# Designing a minibinder for a strand edge flanked by arginines

An exposed β-strand edge offers backbone hydrogen bonds to any partner that can line up with it. When aromatic rings and charged side chains surround that edge, a binder must also cover greasy surface without stranding polar groups. That was the problem posed by this site on a PARP-type domain-containing protein from a Candidatus Rokubacteria bacterium.

Target sequence: MDADVVRLLIRRLQDGRLPHGRIGEVWFQAGTGQRCDCCGDVITPNHTKISGVSVDEWAAIQFHADCFRIWEVERLVPVPT

Starting binder, 80 residues: SLNIKIEISLQGPLPKHQVLEAEGITVEIEVKDDGNLEINVPVKPRDEDEARRIITDAVLDFLKRNPGVTVRVIFRELPQ

Structure prediction before any mutation:
Amino acid sequence: MDADVVRLLIRRLQDGRLPHGRIGEVWFQAGTGQRCDCCGDVITPNHTKISGVSVDEWAAIQFHADCFRIWEVERLVPVPT
Amino acid sequence: SLNIKIEISLQGPLPKHQVLEAEGITVEIEVKDDGNLEINVPVKPRDEDEARRIITDAVLDFLKRNPGVTVRVIFRELPQ
């Protein structure tokens, strides 16, 4: 996993640009050409897109599978005050 | 057994029967006529977040072996 992607994801969580809440209904499919909400790159058909809507923020997300795995862990980390 | 039931629906080129293994958990996938799957997890994860990670890893491993499938996963809380 690219360390630059991890840093960007953590920053976007802290800035409120990514949701912290669970995704209630999770969809896994081949990429359809949308941009990843974590890294900004296009999710091509040779990658898996994981998508859904956060239950707390009502925010739609779509990630590369690798970005989603990191998001699932990092969203649980308390934000420093 | 889990306090949650995990429902997985598949679309696309469907395998007949698959077994997924991750971190000592065996997940058995059975394709049903309505497009939903019922998965039993033999080891109880400590919380829902751990269960989500285990199932996500299992689904991604499944998709590596079965490209072109769309998977929907729903986590439901069940009474004991």

All structures and outcomes here are model predictions, and none was checked by experiment.

At the start, binder strand 4 paired with the target's backbone at V26 and F28. Binder helix 2 lay over the target's F28 ring and reached its R22, R69 and R75. A script chose the swaps, and each trial was built on and compared with the best design so far. Swaps always name binder residues.

## Trial 1: L60M + T70Y + V71M + V73Y

L60 sat among target F28, T48, I50, A65 and R69. T70 touched target W27 and Q29, while V71 and V73 made the strand pairing.

Predicted binding was sharply reduced. No reliable complex emerged, perhaps because the larger side chains crowded the paired strands.

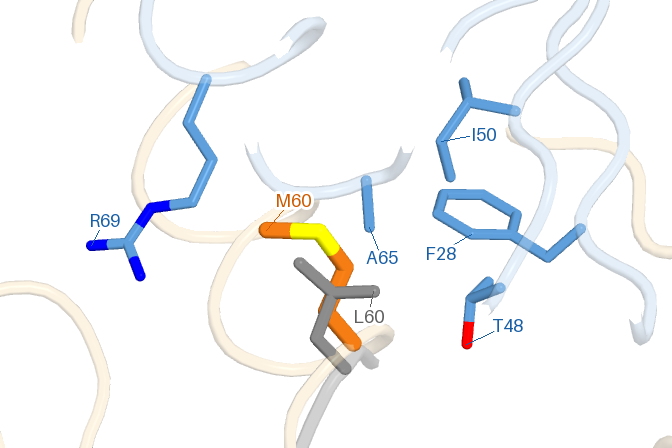
L60M beside target F28, T48, I50, A65 and R69, with the old side chain gray, the new one orange and target residues blue. Only one of the repeated predictions is pictured each time, with dashes for its possible hydrogen bonds; some don't hold up in repeat predictions, and the text doesn't count them.

## Trial 2: T56I + R72N

T56 rested on target F28 and F68. Binder R72 formed a salt bridge with target E25 and lay against W27.

The pair underperformed in silico. I56 kept the same neighbors, and N72 hydrogen-bonded to target E25 and the V26 backbone. Those bonds may have been poor compensation for the salt bridge, though T56I could share the blame.

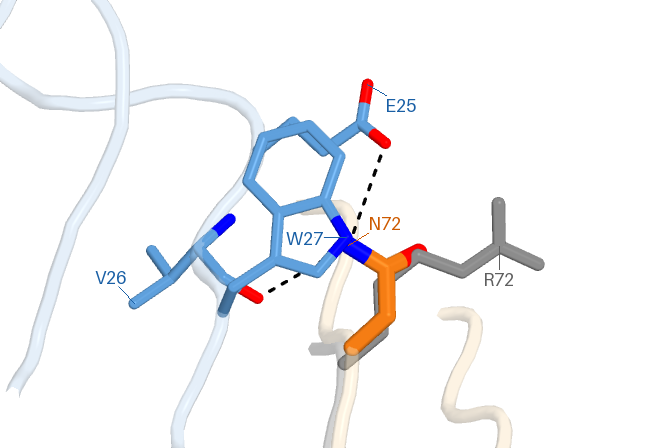
R72N with target E25, V26 and W27.

## Trial 3: Q11P + A22G + I25A + E30F

These positions, in a binder loop and strands 1 and 2, had no lasting contact with the target.

The modelled interaction got weaker. The replacements made no steady contacts either, so the interface offers no explanation. Glycine and alanine may have loosened the binder's own sheet.

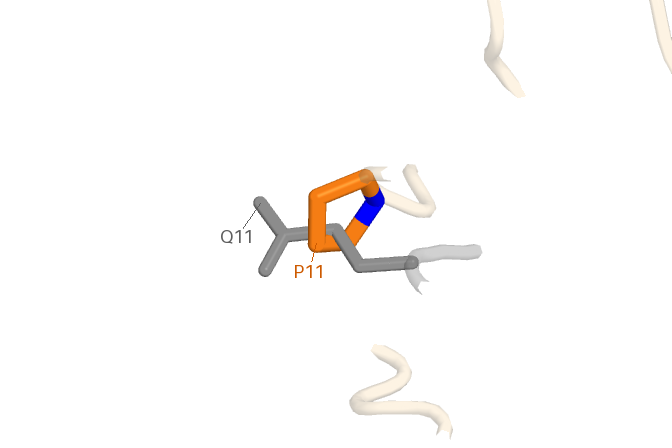
Q11P, with no target residue near enough to draw.

## Trial 4: R52L + V73A

R52 leaned on target R22, despite their like charges, and hydrogen-bonded to the I23 backbone. V73 paired with target V26 and touched F28.

These swaps were predicted to be very harmful, and the binder's placement became uncertain. Leucine's side chain cannot donate a hydrogen bond, and alanine covers less of an aromatic ring; either loss could have mattered.

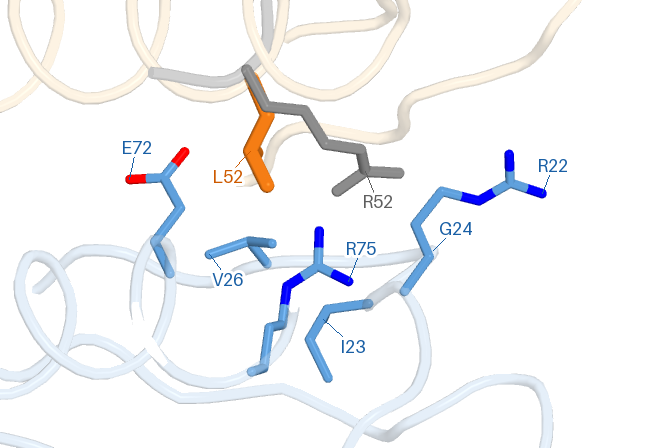
R52L among target R22, I23, G24, V26, E72 and R75.

## Trial 5: E48Q + V71F + R72Y + I74S

Binder E48 and R72 formed salt bridges with target R22 and E25, respectively. V71 lay against target F28, and I74 against E25.

The variant fell far behind in silico, with no dependable binding mode. It gave up both charge pairs and added bulky rings to the pairing strand, leaving several plausible causes.

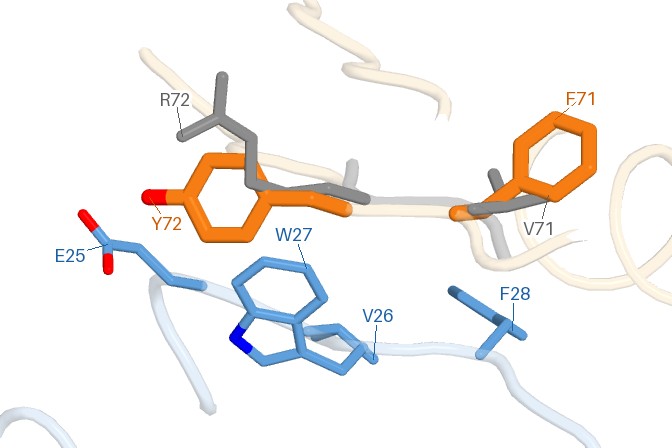
R72Y and V71F along target E25, V26, W27 and F28.

## Trial 6: L60R + L63T + V73I + I74L

L60, L63 and V73 all helped cover target F28, while I74 touched target E25.

Predicted binding dropped steeply, and the model could not settle on a complex. Arginine at 60 would bring charge into a largely nonpolar patch beside target R69, probably an awkward fit.

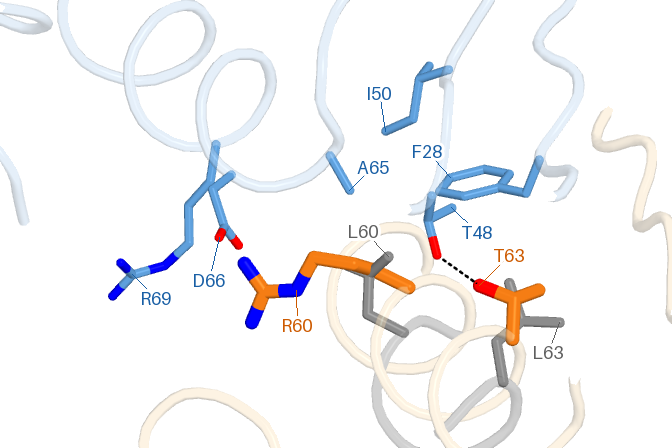
L60R and L63T near target F28, T48, I50, A65, D66 and R69.

## Trial 7: T56V + V59L + L60K + R72L

T56, V59 and L60 met target F28 from helix 2, and binder R72 paired with target E25.

This version was predicted to bind much more weakly. Its docking was unresolved, but a positive charge at 60 and a lost salt bridge are again reasonable suspects.

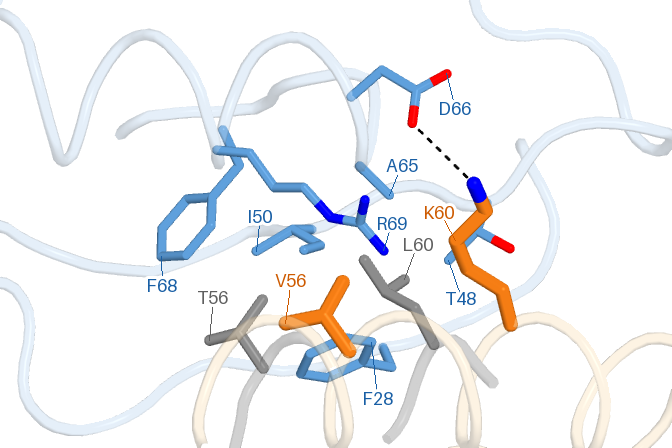
L60K and T56V near target F28, T48, I50, A65, D66, F68 and R69.

## Trial 8: K44L + D49S

K44 sat in a loop without steady target contacts. D49 formed salt bridges with target R22 and R75 and touched L76.

Predicted binding was essentially unchanged, so the swaps were not kept. S49 only grazed target L76, while binder R52 gained a salt bridge with target E72. The aspartate's bridges appeared dispensable, perhaps because they were exposed to water or offset by the new one.

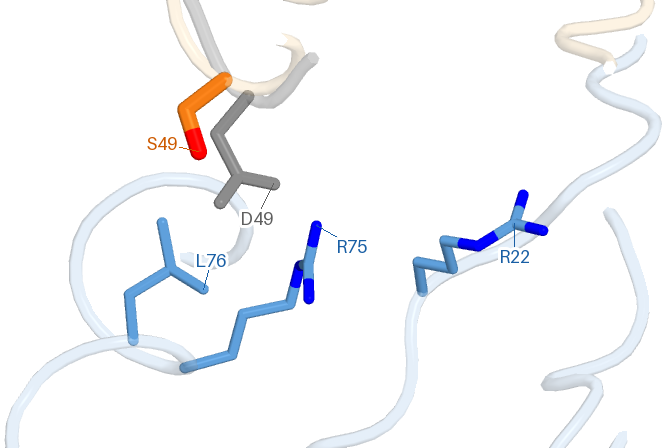
D49S facing target R22, R75 and L76.

## Trial 9: R52F + V71R + R72N + F75L

R52 hydrogen-bonded to the target's I23 backbone, V71 touched target F28, and R72 paired with target E25. Binder F75 just brushed target G24.

The combination underperformed badly in silico and gave no trustworthy pose. It may have suffered from removing both arginines' polar contacts while placing a charge by the target's F28.

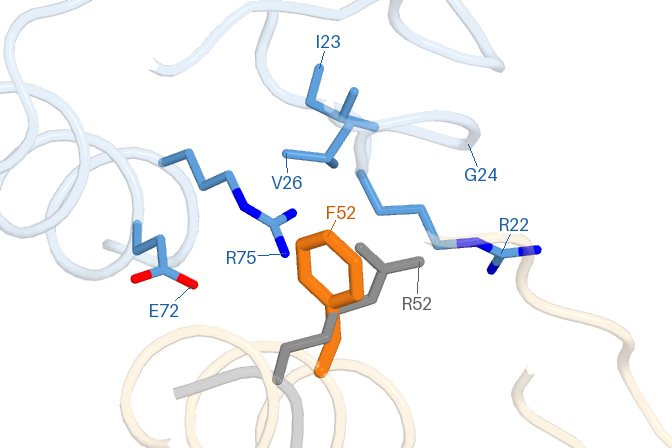
R52F among target R22, I23, G24, V26, E72 and R75.

## Trial 10: Q18R + D57N

Q18, on strand 1, had no regular target partner. D57 formed a salt bridge with target R69.

The modelled interaction got stronger, and this became the best design so far. N57 hydrogen-bonded to target R69, while R18 made no steady contact. A neutral amide may cost less to strip of water beside the nonpolar patch, although the effects of the two swaps cannot be separated.

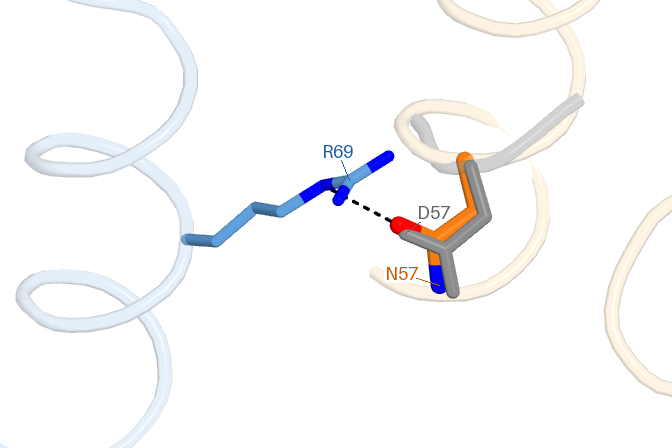
D57N next to target R69.

## Trial 11: I6P + S9F + T26V + G68S

None of these binder residues, in helix 1, strand 2 and a loop, consistently touched the target.

Together the swaps were predicted to be helpful, and all were carried forward. The new residues also stayed off the interface, but contacts shifted elsewhere. Binder F75 settled on target V26, and R52 came near target R75. Binder E48 lost its packing on target R22, D49 its salt bridge to R22, and L60 its contact with target I50. The binder may have reseated itself, though these contacts do not clearly explain the gain.

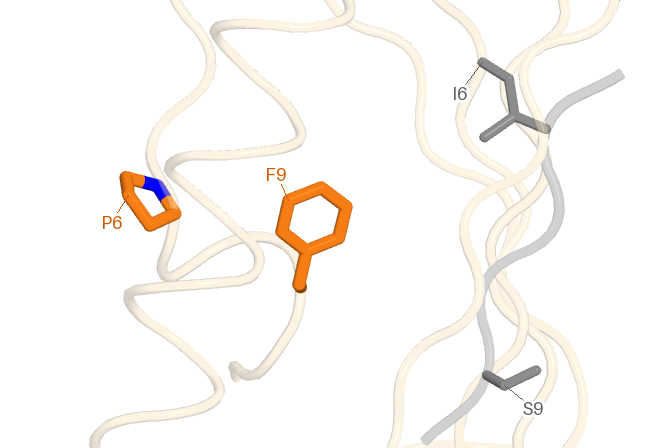
I6P and S9F, with the old binder laid onto the new pose and no target residue near enough to draw.

## Trial 12: R52Q + V73I

R52 now lay against target R22 and E72, still bonded to the I23 backbone. V73 paired with target V26 and touched F28.

Predicted binding was reduced. Q52 kept the backbone bond and added one to target E72, while I73 preserved the strand pairing. However, binder L60, T70 and F75 lost contact with target T48, W27 and V26, respectively. Even these mild changes may have shifted the fit, and new contacts with target R22 and E72 apparently did not compensate.

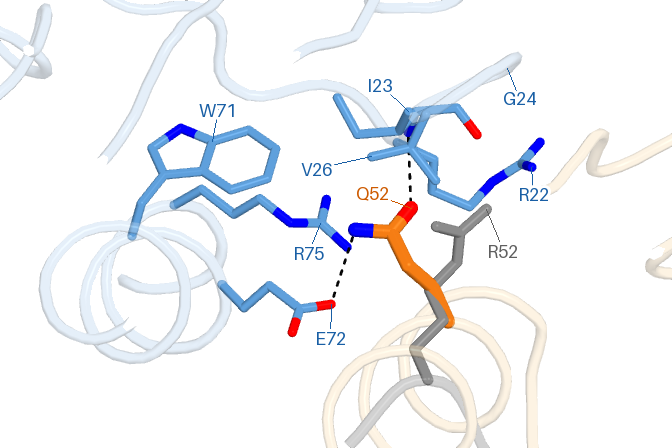
R52Q among target R22, I23, G24, V26, W71, E72 and R75.

## Trial 13: V59W + P67T + R72I + F75T

V59 touched target F28, and P67 skimmed target A30. Binder R72 engaged target E25 and W27, while F75 rested on target V26.

The modelled interaction became far weaker, with no convincing arrangement of the chains. Tryptophan was probably too large for valine's space, and the salt bridge at 72 was removed too.

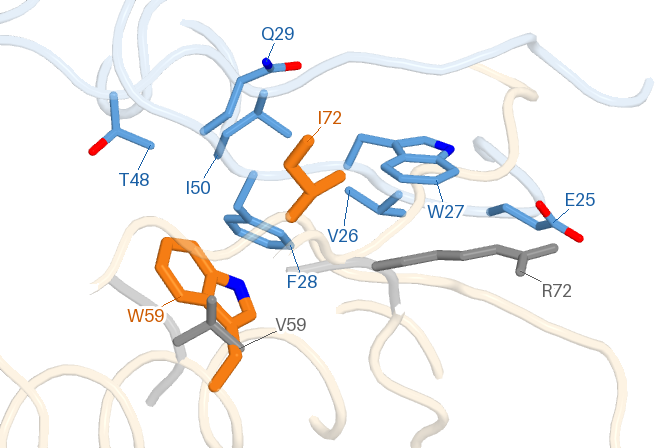
R72I and V59W laid onto the earlier design's pose, with target E25, V26, W27, F28, Q29, T48 and I50.

## Trial 14: K32E + N57D

K32, on strand 2, had no persistent target contact. N57 hydrogen-bonded to target R69.

This pair was predicted to bind far more weakly. Yet D57 restored the salt bridge to target R69, binder D49 regained its bridge to target R22, and L60 touched target I50 again. The result fits trial 10 in suggesting a preference for asparagine at 57. Both trials also altered a remote charge, however, so a more negative binder may simply fare worse.

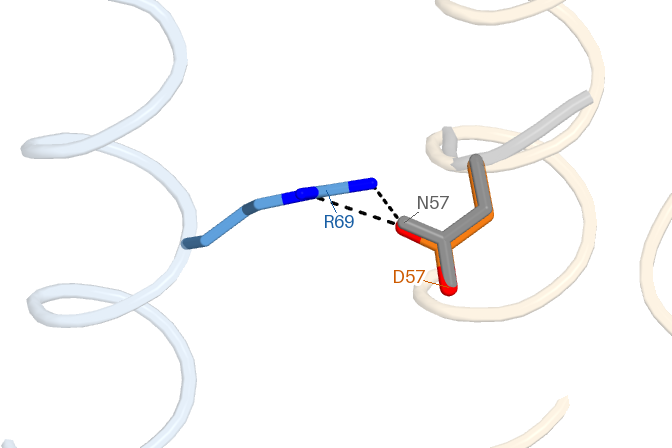
N57D next to target R69.

## Trial 15: D49E + V59A + R72Y + V73A

D49 touched target L76, V59 and V73 helped enclose target F28, and binder R72 paired with target E25.

In silico, the variant underperformed by a wide margin. No clear pose remained, possibly because the alanines left gaps around the target's F28 while tyrosine removed a charge pair.

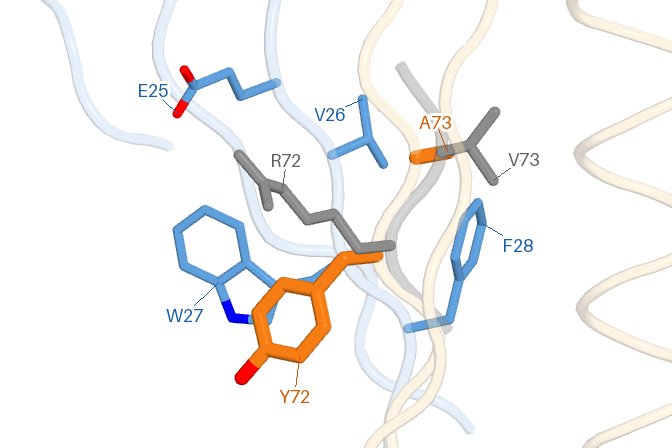
V73A and R72Y along target E25, V26, W27 and F28.

## Trial 16: T56G + N57Q + V59H + V71I

T56, V59 and V71 all contacted target F28, and N57 bonded to target R69.

The set was predicted to be severely harmful, leaving the docking in doubt. Glycine tends to destabilize helices, and histidine would add polarity to a greasy contact, so either might have contributed.

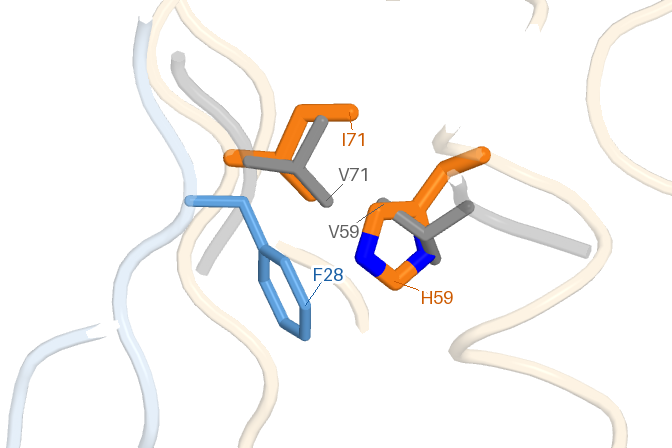
V71I and V59H around target F28.

## Trial 17: E7D + I8P + Q11S + P45R

These residues in helix 1, a loop and helix 2 had no sustained contact with the target.

The swaps were predicted to be harmless but brought no clear gain, and were not kept. Their replacements made no steady contacts either, which may explain the tolerance.

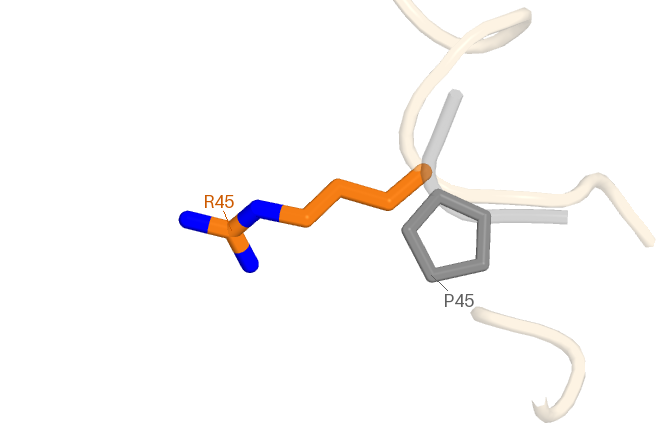
P45R, with no target residue near enough to draw.

## The final design

The overall best came from trial 11 and carried I6P + S9F + Q18R + T26V + D57N + G68S. It far outperformed the start in silico, with a confidently modelled interface. Only D57N changed a residue in steady contact with the target.

Final sequence: SLNIKPEIFLQGPLPKHRVLEAEGIVVEIEVKDDGNLEINVPVKPRDEDEARRIITNAVLDFLKRNPSVTVRVIFRELPQ

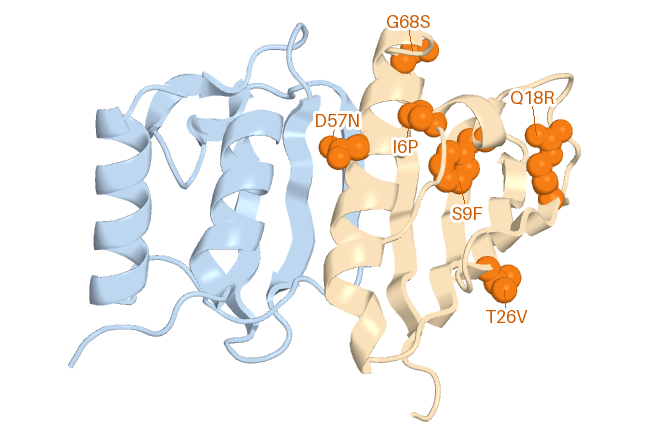
The final complex, with the target pale blue, the binder pale orange and side chains that differ from the start as orange spheres.

## What this target wants

The predictions favor a binder that pairs with the target's strand edge and encloses its F28. Compact valines at binder 71 and 73 provided the pairing, while T56, V59, L60 and L63 covered the ring from the helix. Variants that put large rings, charges or much smaller side chains at these positions all fared badly in the models, though always alongside other swaps.

Around that core, the predictions favor arginine at binder 72 for target E25 and W27, arginine at 52 for the target's I23 backbone, and phenylalanine at 75 against target V26. Neutral asparagine at 57 is the tentative choice opposite target R69. Avoid assuming that every target arginine needs an acidic partner: salt bridges from binder 49 and 57 were lost with no net predicted cost. Positions away from the interface deserve attention too, since changes there moved predicted binding in both directions.